# Designing a minibinder for an excisionase-family DNA-binding protein

The target is a DNA-binding protein of the excisionase family, from Bacillota.

Target sequence: MDKKLLRLPEVAEILDLKEDRVYALAREGILPVIHVGRQLRVDPDKLLEWIDNGGKAFDGGWKKSS

Starting binder sequence: PKSPMEEALEDVERMAEEIGKPELREVARRVREAGSPEEALRILSRIMVEEENMSEDRLYFLLFAMDKMEQAAAAEAAQ

Folding the sequences together gives this model.
């Protein structure tokens, strides 16, 4: 199965959250986001890890994950 | 019921207020005054192109606002 990175509106649909919540989570370093230029993406595998971790930031947030 | 544009405007304004920076509230005002999602997107895109070096708060806000305006434009095109 080919993997593709998710856009934040897609993450909001998966989590059943409003988009402003998802953007706030990303801005605070809680949601694992990747910066592709000035765009934001989420690796589906890291999203699943984040869900398994109870939807919380790892120690220090996700900023160093690339 | 609220129009897709009005819902999007409220979401943009809420995020600007939540962050609490006056420059973001000013951008939200310009977005509301744009009068259409297409004009709002032109405003937001120009800011993205012209500002090479912006804070994370501003970048995340602009990306959020652009996504909300794209959604409003799509909803208007569907109707």
């Amino acid at each position: 199965m080919d993997k593709k990175l998710l856009r934040l509106p897609e993450v909001a649909e998966i989590l059943d959250l409003k988009e402003d919540r998802v953007y706030a989570l990303a801005r605070e370093g809680i949601l694992p986001v990747i910066h592709v230029g000035r765009q934001l993406r989420v690796d589906p595998d890291k999203l699943l890890e984040w869900i398994d971790n109870g939807g919380k930031a790892f120690d220090g947030g996700w900023k160093k994950s690339s | 019921p609220k129009s897709p544009m009005e819902e999007a405007l409220e979401d943009v304004e809420r995020m600007a207020e939540e962050i609490g920076k006056p420059e973001l509230r000013e951008v939200a005002r310009r977005v509301r005054e744009a009068g259409s999602p297409e004009e709002a997107l032109r405003i937001l895109s120009r800011i993205m192109v012209e500002e090479e070096n912006m804070s994370e708060d501003r970048l995340y806000f602009l990306l959020f606002a652009m996504d909300k305006m794209e959604q409003a434009a799509a909803a208007e095109a569907a109707q």

Every structure and outcome here is a computer prediction, and none has been measured.

1. What happens when the starting binder, our first baseline, has methionine 54 changed to glutamate in a loop and phenylalanine 64 to isoleucine in helix 4? Predicted binding is weaker, and the baseline stays. Binder Phe64 rests against target Glu19, Asp20 and Tyr23, while binder Met54 only grazes target Arg38. Losing the broad aromatic ring is a plausible cause, but the variant cannot be placed reliably on the target, and either replacement could be responsible.

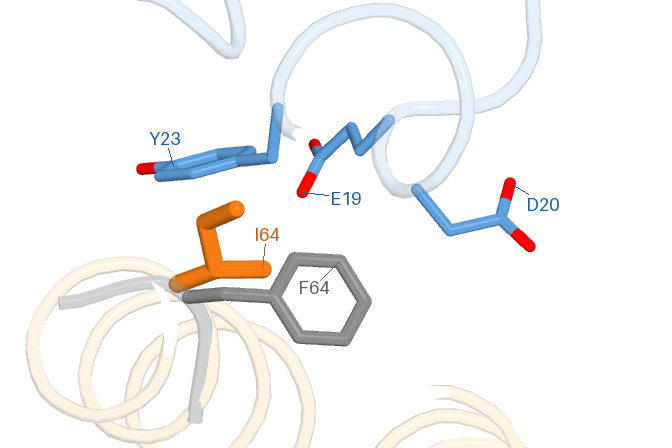
Phenylalanine 64 to isoleucine is overlaid on the baseline pose, with the old side chain gray, the new one orange, and target Glu19, Asp20 and Tyr23 blue. Dashes in these pictures mark polar contacts in a single prediction; the description keeps to bonds found in a majority of the models.

2. How does the binder fare with glutamate 52 to proline in the loop and glutamine 71 to lysine in helix 4? It is a poorer predicted binder, so neither is kept. In the baseline, binder Glu52 has a backbone hydrogen bond with target Arg38, and binder Gln71 hydrogen-bonds to target Glu19. Proline restricts the backbone and might distort the loop, though the variant's position is too uncertain to confirm this.

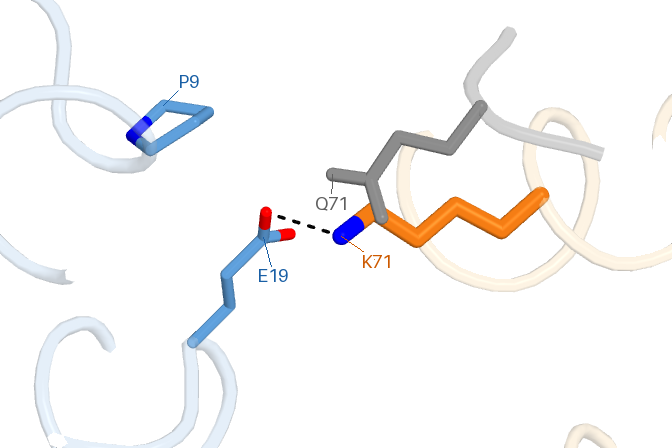
Glutamine 71 to lysine is shown beside target Pro9 and Glu19.

3. What follows from phenylalanine 64 to arginine and glutamine 71 to tryptophan, both in helix 4? The modelled interface deteriorates, and the pair is dropped. Both original side chains touch target Glu19. Arginine might seem a natural partner for that acidic patch, yet no dependable pose emerges. The missing phenyl ring or the bulk of tryptophan may outweigh any attraction.

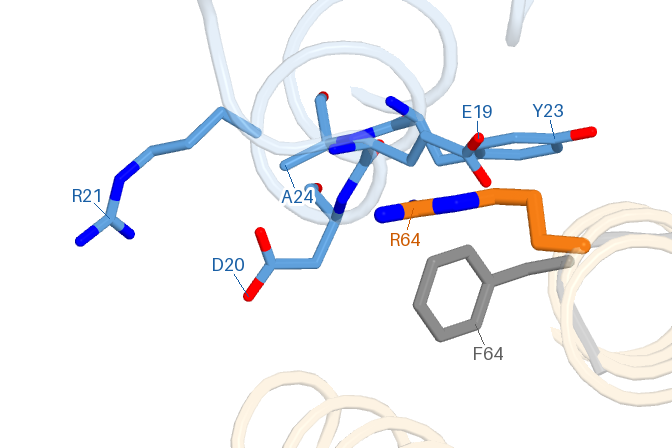
Phenylalanine 64 to arginine is overlaid on the baseline pose near target Glu19, Asp20 and Tyr23.

4. What does leucine 63 to aspartate, in helix 4, do on its own? Predicted binding becomes much stronger, and this design is the new baseline. Binder Leu63 lies against target Leu40. Aspartate preserves that contact and also reaches target Tyr23, touching it and forming a hydrogen bond. A carboxylate is a good acceptor for a tyrosine hydroxyl, which probably contributes to the gain. Elsewhere, binder Met54 settles against target Arg38 and binder Leu59 against target Leu40, while binder Tyr60 loses its packing with target His35.

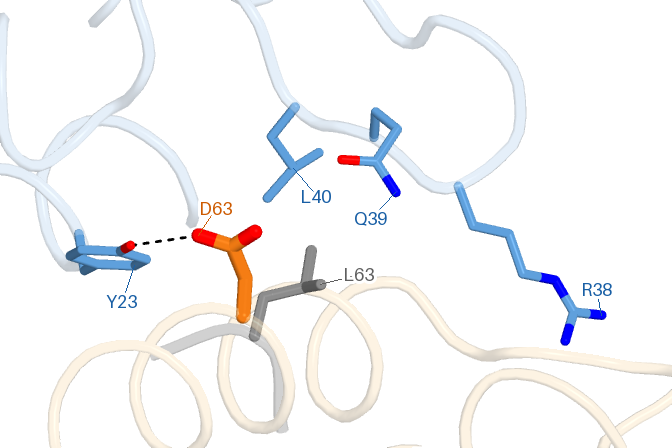
Leucine 63 to aspartate is shown with target Tyr23, Arg38, Gln39 and Leu40.

5. Where do glutamate 51 to tyrosine in the loop and leucine 59 to arginine in helix 4 lead? They give a far poorer predicted binder and are discarded. Binder Glu51 has a backbone hydrogen bond with target Arg38, and binder Leu59 nestles against target Arg38 and Leu40. The variant has no trustworthy pose, but a new positive charge beside the target's arginine could well be repelled.

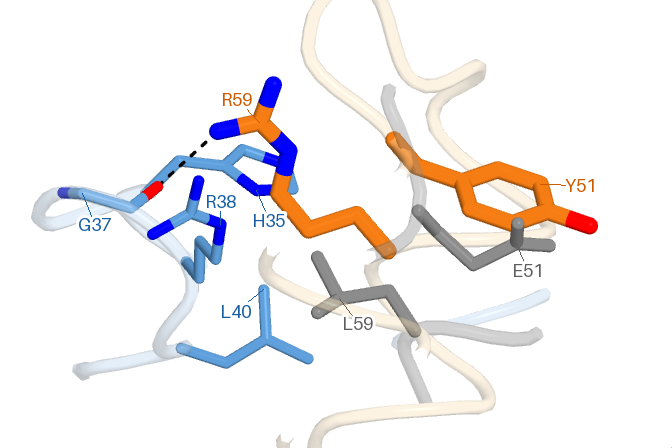
Leucine 59 to arginine and glutamate 51 to tyrosine appear with target His35, Arg38 and Leu40.

6. What about leucine 59 to glutamine alone, in helix 4? The modelled interface deteriorates sharply, so leucine stays. Binder Gln59 gains a hydrogen bond to target His35 but gives up the packing against target Arg38 and Leu40. At this position, a polar bond apparently cannot make up for the lost nonpolar fit.

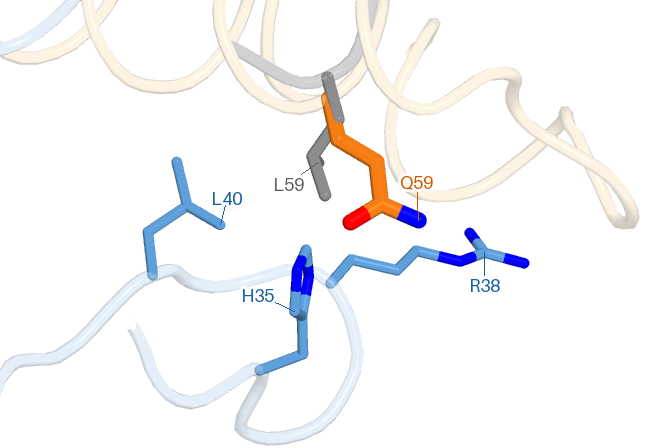
Leucine 59 to glutamine is shown with target His35, Arg38 and Leu40.

7. How does helix 4 respond to aspartate 63 to valine with aspartate 67 to arginine? Predicted binding is far weaker, and the baseline holds. Binder Asp67 touches target Pro9 and now sits near the like charge of target Glu19, so reversing its charge looks reasonable. However, target Arg7 is also nearby, and valine cannot reproduce binder Asp63's hydrogen bond to target Tyr23. Without a reliable pose, both explanations remain guesses.

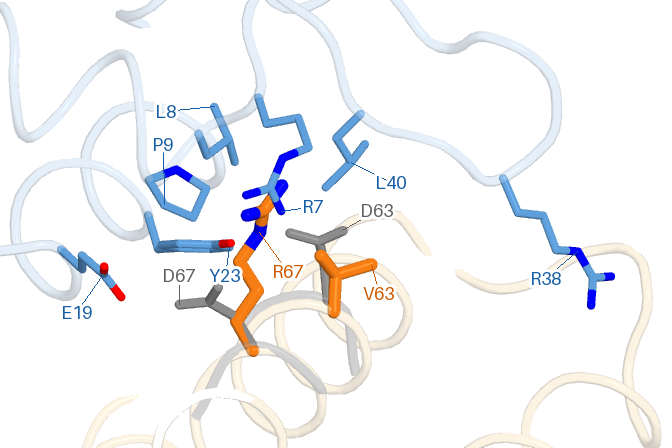
Aspartate 67 to arginine and aspartate 63 to valine are overlaid on the baseline pose near target Arg7, Pro9, Glu19, Tyr23 and Leu40.

8. What comes of aspartate 63 to leucine and glutamine 71 to arginine, also in helix 4? The result is a much poorer predicted binder and is set aside. Its placement is uncertain, but leucine undoes step 4 and cannot hydrogen-bond to target Tyr23, which probably explains much of the loss. Disturbing the bond between binder Gln71 and target Glu19 may add to it.

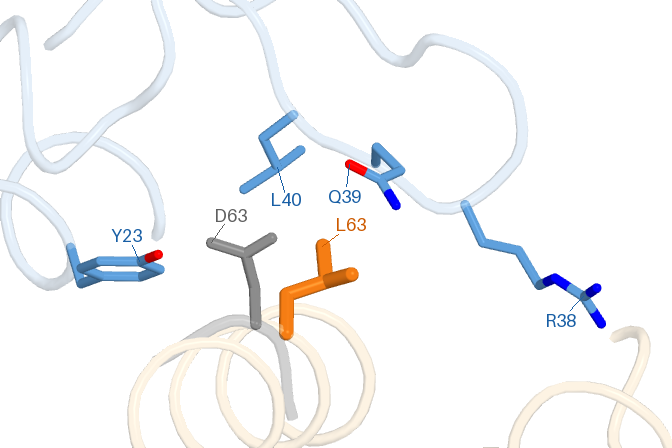
Aspartate 63 to leucine appears beside target Tyr23, Arg38 and Leu40.

9. What is the effect of glutamate 56 to serine, early in helix 4? Predicted binding is essentially unchanged, and the baseline is retained. Binder Glu56 hydrogen-bonds to target His35, whereas the shorter serine makes no lasting contact. Meanwhile, binder Tyr60 regains its packing against that histidine. Either the two effects offset each other or the lost bond matters little.

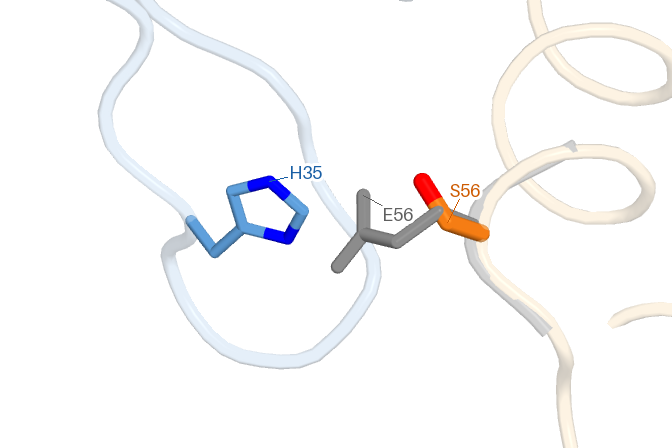
Glutamate 56 to serine is shown with target His35.

10. How do aspartate 11 to serine in helix 1 and aspartate 63 to asparagine in helix 4 turn out? The modelled interface deteriorates greatly, and neither is carried forward. Binder position 11 has no stable target contact before or after. Binder Asn63 still touches target Leu40, but leaves target Tyr23 and bonds to the backbone of target Arg38. Binder Leu59 also loses target Leu40, although binder Tyr60 gains packing with target His35 and binder Glu70 a salt bridge with target Arg7. Position 63 is the likelier cause, suggesting that aspartate's charge matters as well as its shape.

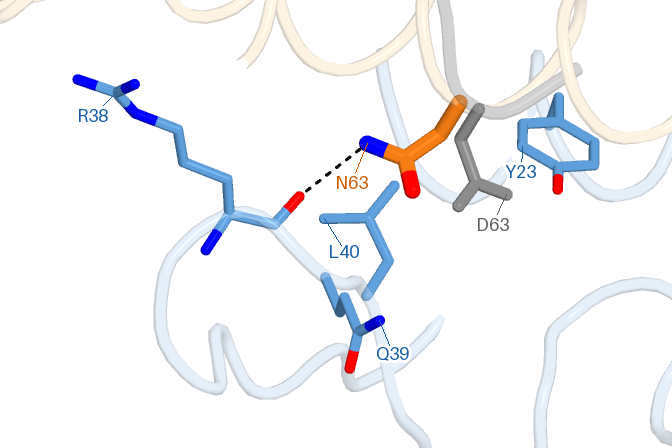
Aspartate 63 to asparagine appears with target Tyr23, Arg38 and Leu40.

11. What happens with glutamine and threonine brought in, as isoleucine 19 to glutamine in helix 1 and aspartate 67 to threonine in helix 4? This is a better predicted binder, and both replacements join the baseline. Binder Gln19 leans on target Arg27, as isoleucine does. Binder Thr67 keeps the contact with target Pro9, hydrogen-bonds to target Arg7 and Tyr23, and puts no negative charge near target Glu19. Binder Met15 also comes to rest on target Asp20. The small, neutral hydroxyl side chain offers a plausible explanation, though its effect is not isolated.

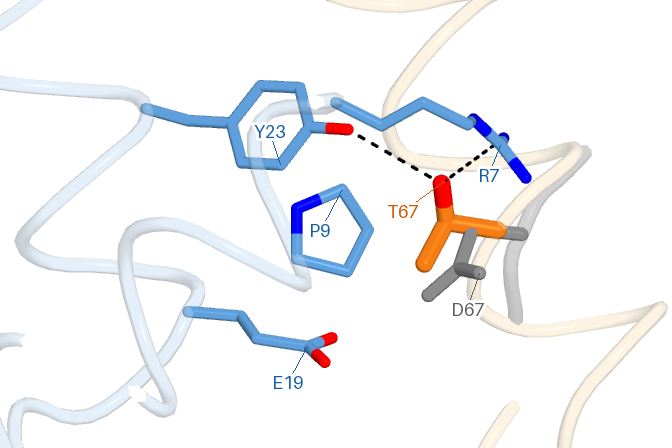
Aspartate 67 to threonine is shown with target Arg7, Pro9, Glu19 and Tyr23.

12. What do arginine 14 to glutamine in helix 1 and phenylalanine 64 to leucine in helix 4 bring? They make predicted binding much weaker and are dropped. Binder Arg14's salt bridge to target Asp20 disappears. Binder Leu64 also misses that aspartate, though it still touches target Glu19 and Tyr23 and adds a backbone hydrogen bond with the latter. The whole binder shifts, gaining some contacts, including a salt bridge from its Asp57 to target Arg27, and losing others, including the hydrogen bond from its Tyr60 to target His35. A grip around target Asp20 may therefore help hold the pose.

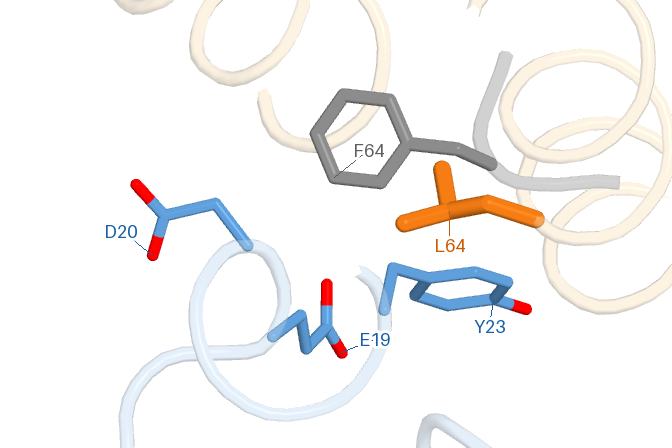
Phenylalanine 64 to leucine appears beside target Glu19, Asp20 and Tyr23.

13. How does the design fare with glutamate 56 to aspartate and aspartate 63 to lysine, both in helix 4? It is a far poorer predicted binder, leaving the baseline in place. Binder Glu56 currently touches target His35 and forms a salt bridge with the target's own Lys63. Shortening it may cost those contacts, while a long, positive lysine seems ill suited to binder Asp63's place by target Tyr23 and Leu40. No settled pose is available to distinguish these ideas.

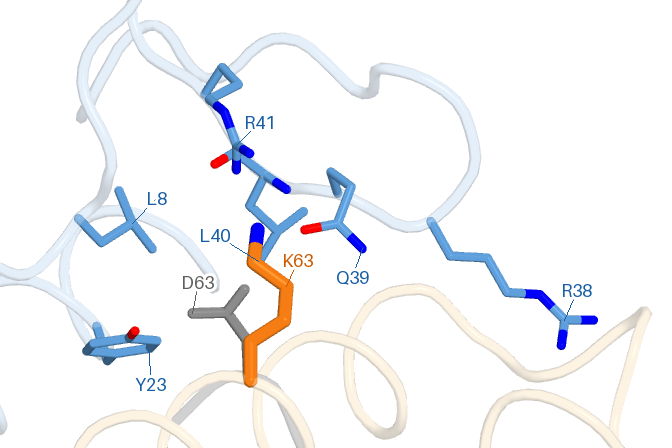
Aspartate 63 to lysine is overlaid on the baseline pose near target Tyr23, Arg38, Leu40 and Arg41.

14. What follows from glutamate 56 to histidine and glutamine 71 to glutamate, again in helix 4? The modelled interface improves, and this becomes the baseline. Binder His56 trades the contacts with target His35 and Lys63 for a hydrogen bond to the backbone of target Arg27, and binder Asp57 now presses against that arginine. Binder Glu71 loses glutamine's hydrogen bond to target Glu19 and puts a like charge beside it, which does not explain a gain. The benefit may come from position 56, but neither replacement is tested alone.

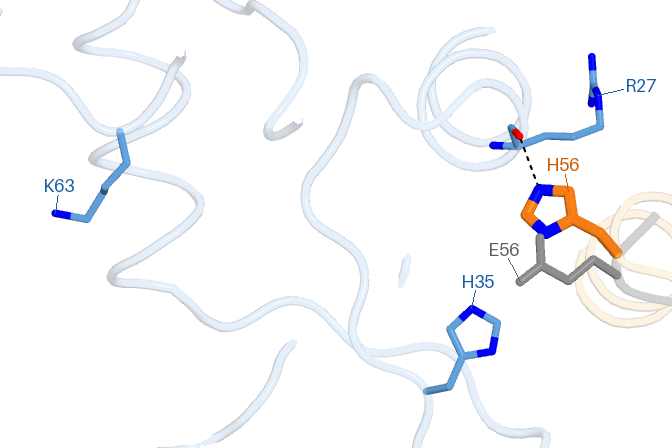
Glutamate 56 to histidine is shown with target Arg27, His35 and Lys63.

15. Where do histidine 56 to arginine and glutamate 70 to leucine, in the same helix, take the design? Predicted binding is far weaker, so both are discarded. Binder His56 bonds to the backbone of target Arg27, and binder Glu70 has a salt bridge with target Arg7 that leucine cannot form. Disrupting either could matter, but the variant cannot be positioned with confidence.

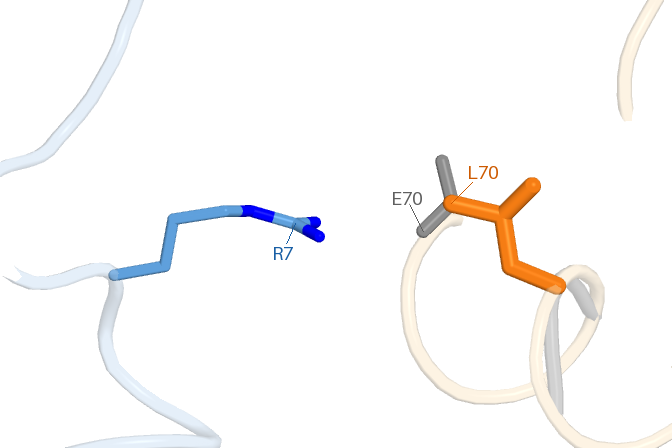
Glutamate 70 to leucine is overlaid on the baseline pose beside target Arg7.

16. What about aspartate 57 to asparagine and lysine 68 to tryptophan in helix 4? The modelled interface deteriorates badly, and the baseline stands. Binder Asp57 lies against target Arg27, and binder Lys68 forms a salt bridge with target Glu19. Each replacement removes a charge that complements its neighbor on the target, which may be why no convincing pose appears.

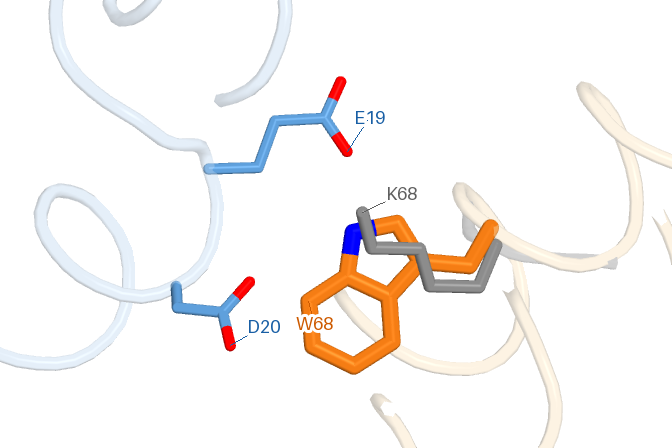
Lysine 68 to tryptophan is overlaid on the baseline pose near target Glu19 and Asp20.

17. What does leucine 59 to valine, in helix 4, do by itself? It yields a much poorer predicted binder, and leucine is retained. Binder Leu59 sits against target Arg38, whereas valine only brushes target Arg38 and Leu40. Together with step 6, this suggests that the position needs reach as well as nonpolar character. Valine is also generally less comfortable in a helix.

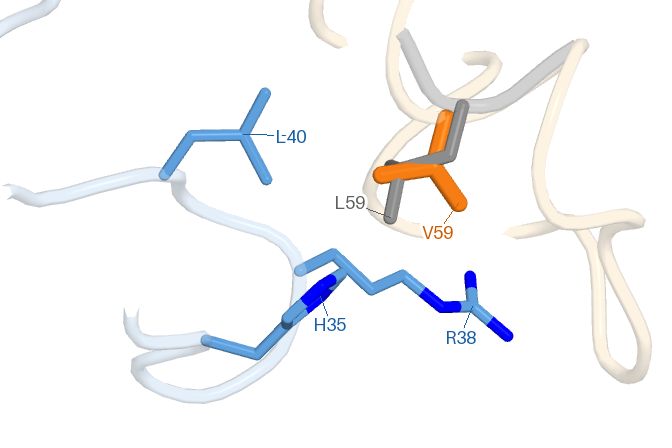
Leucine 59 to valine appears with target His35, Arg38 and Leu40.

18. What happens when leucine 59 to valine is combined with threonine 67 to aspartate, farther along helix 4? Predicted binding is much weaker than for the baseline, which stays. Valine alone already causes a large loss. Binder Thr67 touches target Pro9 and bonds to target Tyr23, and aspartate could bring back repulsion from target Glu19, but the uncertain pose leaves its share unknown.

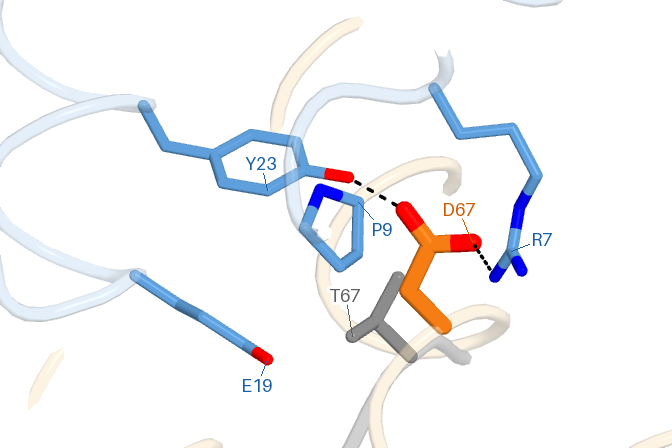
Threonine 67 to aspartate is shown with target Arg7, Pro9, Glu19 and Tyr23.

19. How do arginine 14 to leucine in helix 1 and glutamate 52 to aspartate in the loop turn out? The modelled interface deteriorates steeply, and neither is kept. Leucine cannot supply binder Arg14's salt bridge to target Asp20, and aspartate might unsettle the backbone hydrogen bond between binder Glu52 and target Arg38. Both are inferences, since the variant lacks a dependable pose.

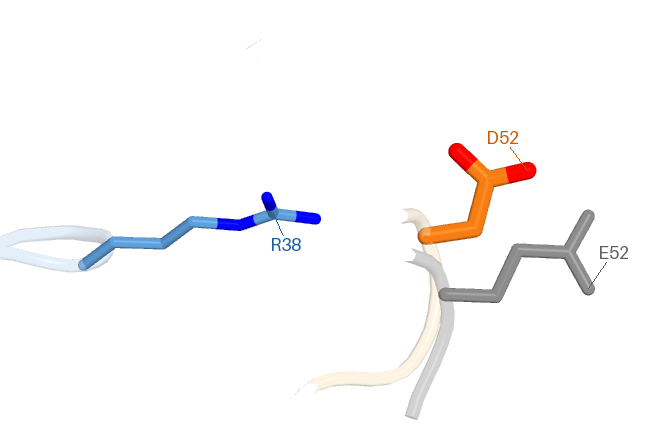
Glutamate 52 to aspartate appears beside target Arg38.

The best design overall is the baseline from step 14, a far better predicted binder than the start, with a confidently modelled interface. It carries isoleucine 19 to glutamine, glutamate 56 to histidine, leucine 63 to aspartate, aspartate 67 to threonine and glutamine 71 to glutamate.

Final binder sequence: PKSPMEEALEDVERMAEEQGKPELREVARRVREAGSPEEALRILSRIMVEEENMSHDRLYFLDFAMTKMEEAAAAEAAQ

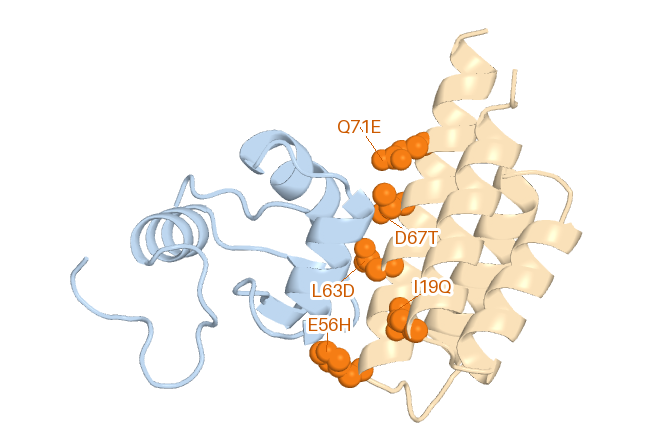
The final complex shows the target in pale blue and the binder in pale orange, with side chains that differ from the start as orange spheres.

For this target, the predictions favor an interface carried mainly by the binder's helix 4. The clearest evidence supports aspartate at binder position 63, bonding to target Tyr23, and a full-length, nonpolar leucine at 59, against target Arg38. Paired replacements more tentatively support an aromatic ring at binder position 64, a small neutral hydroxyl at 67 and histidine at 56. Binder Tyr60, never varied, spans target Ala26, Arg27, His35 and Leu40.

Around this center, the favored design pairs opposite charges: binder Arg14 with target Asp20, binder Lys68 with target Glu19, and binder Glu70 with target Arg7. Binder Met48, Glu51 and Glu52 hold target Arg38 through backbone hydrogen bonds. The predictions disfavor variants that remove those salt bridges, shorten binder Leu59 or make it polar, give up the ring of binder Phe64, or exchange binder Asp63 for a neutral or positive side chain.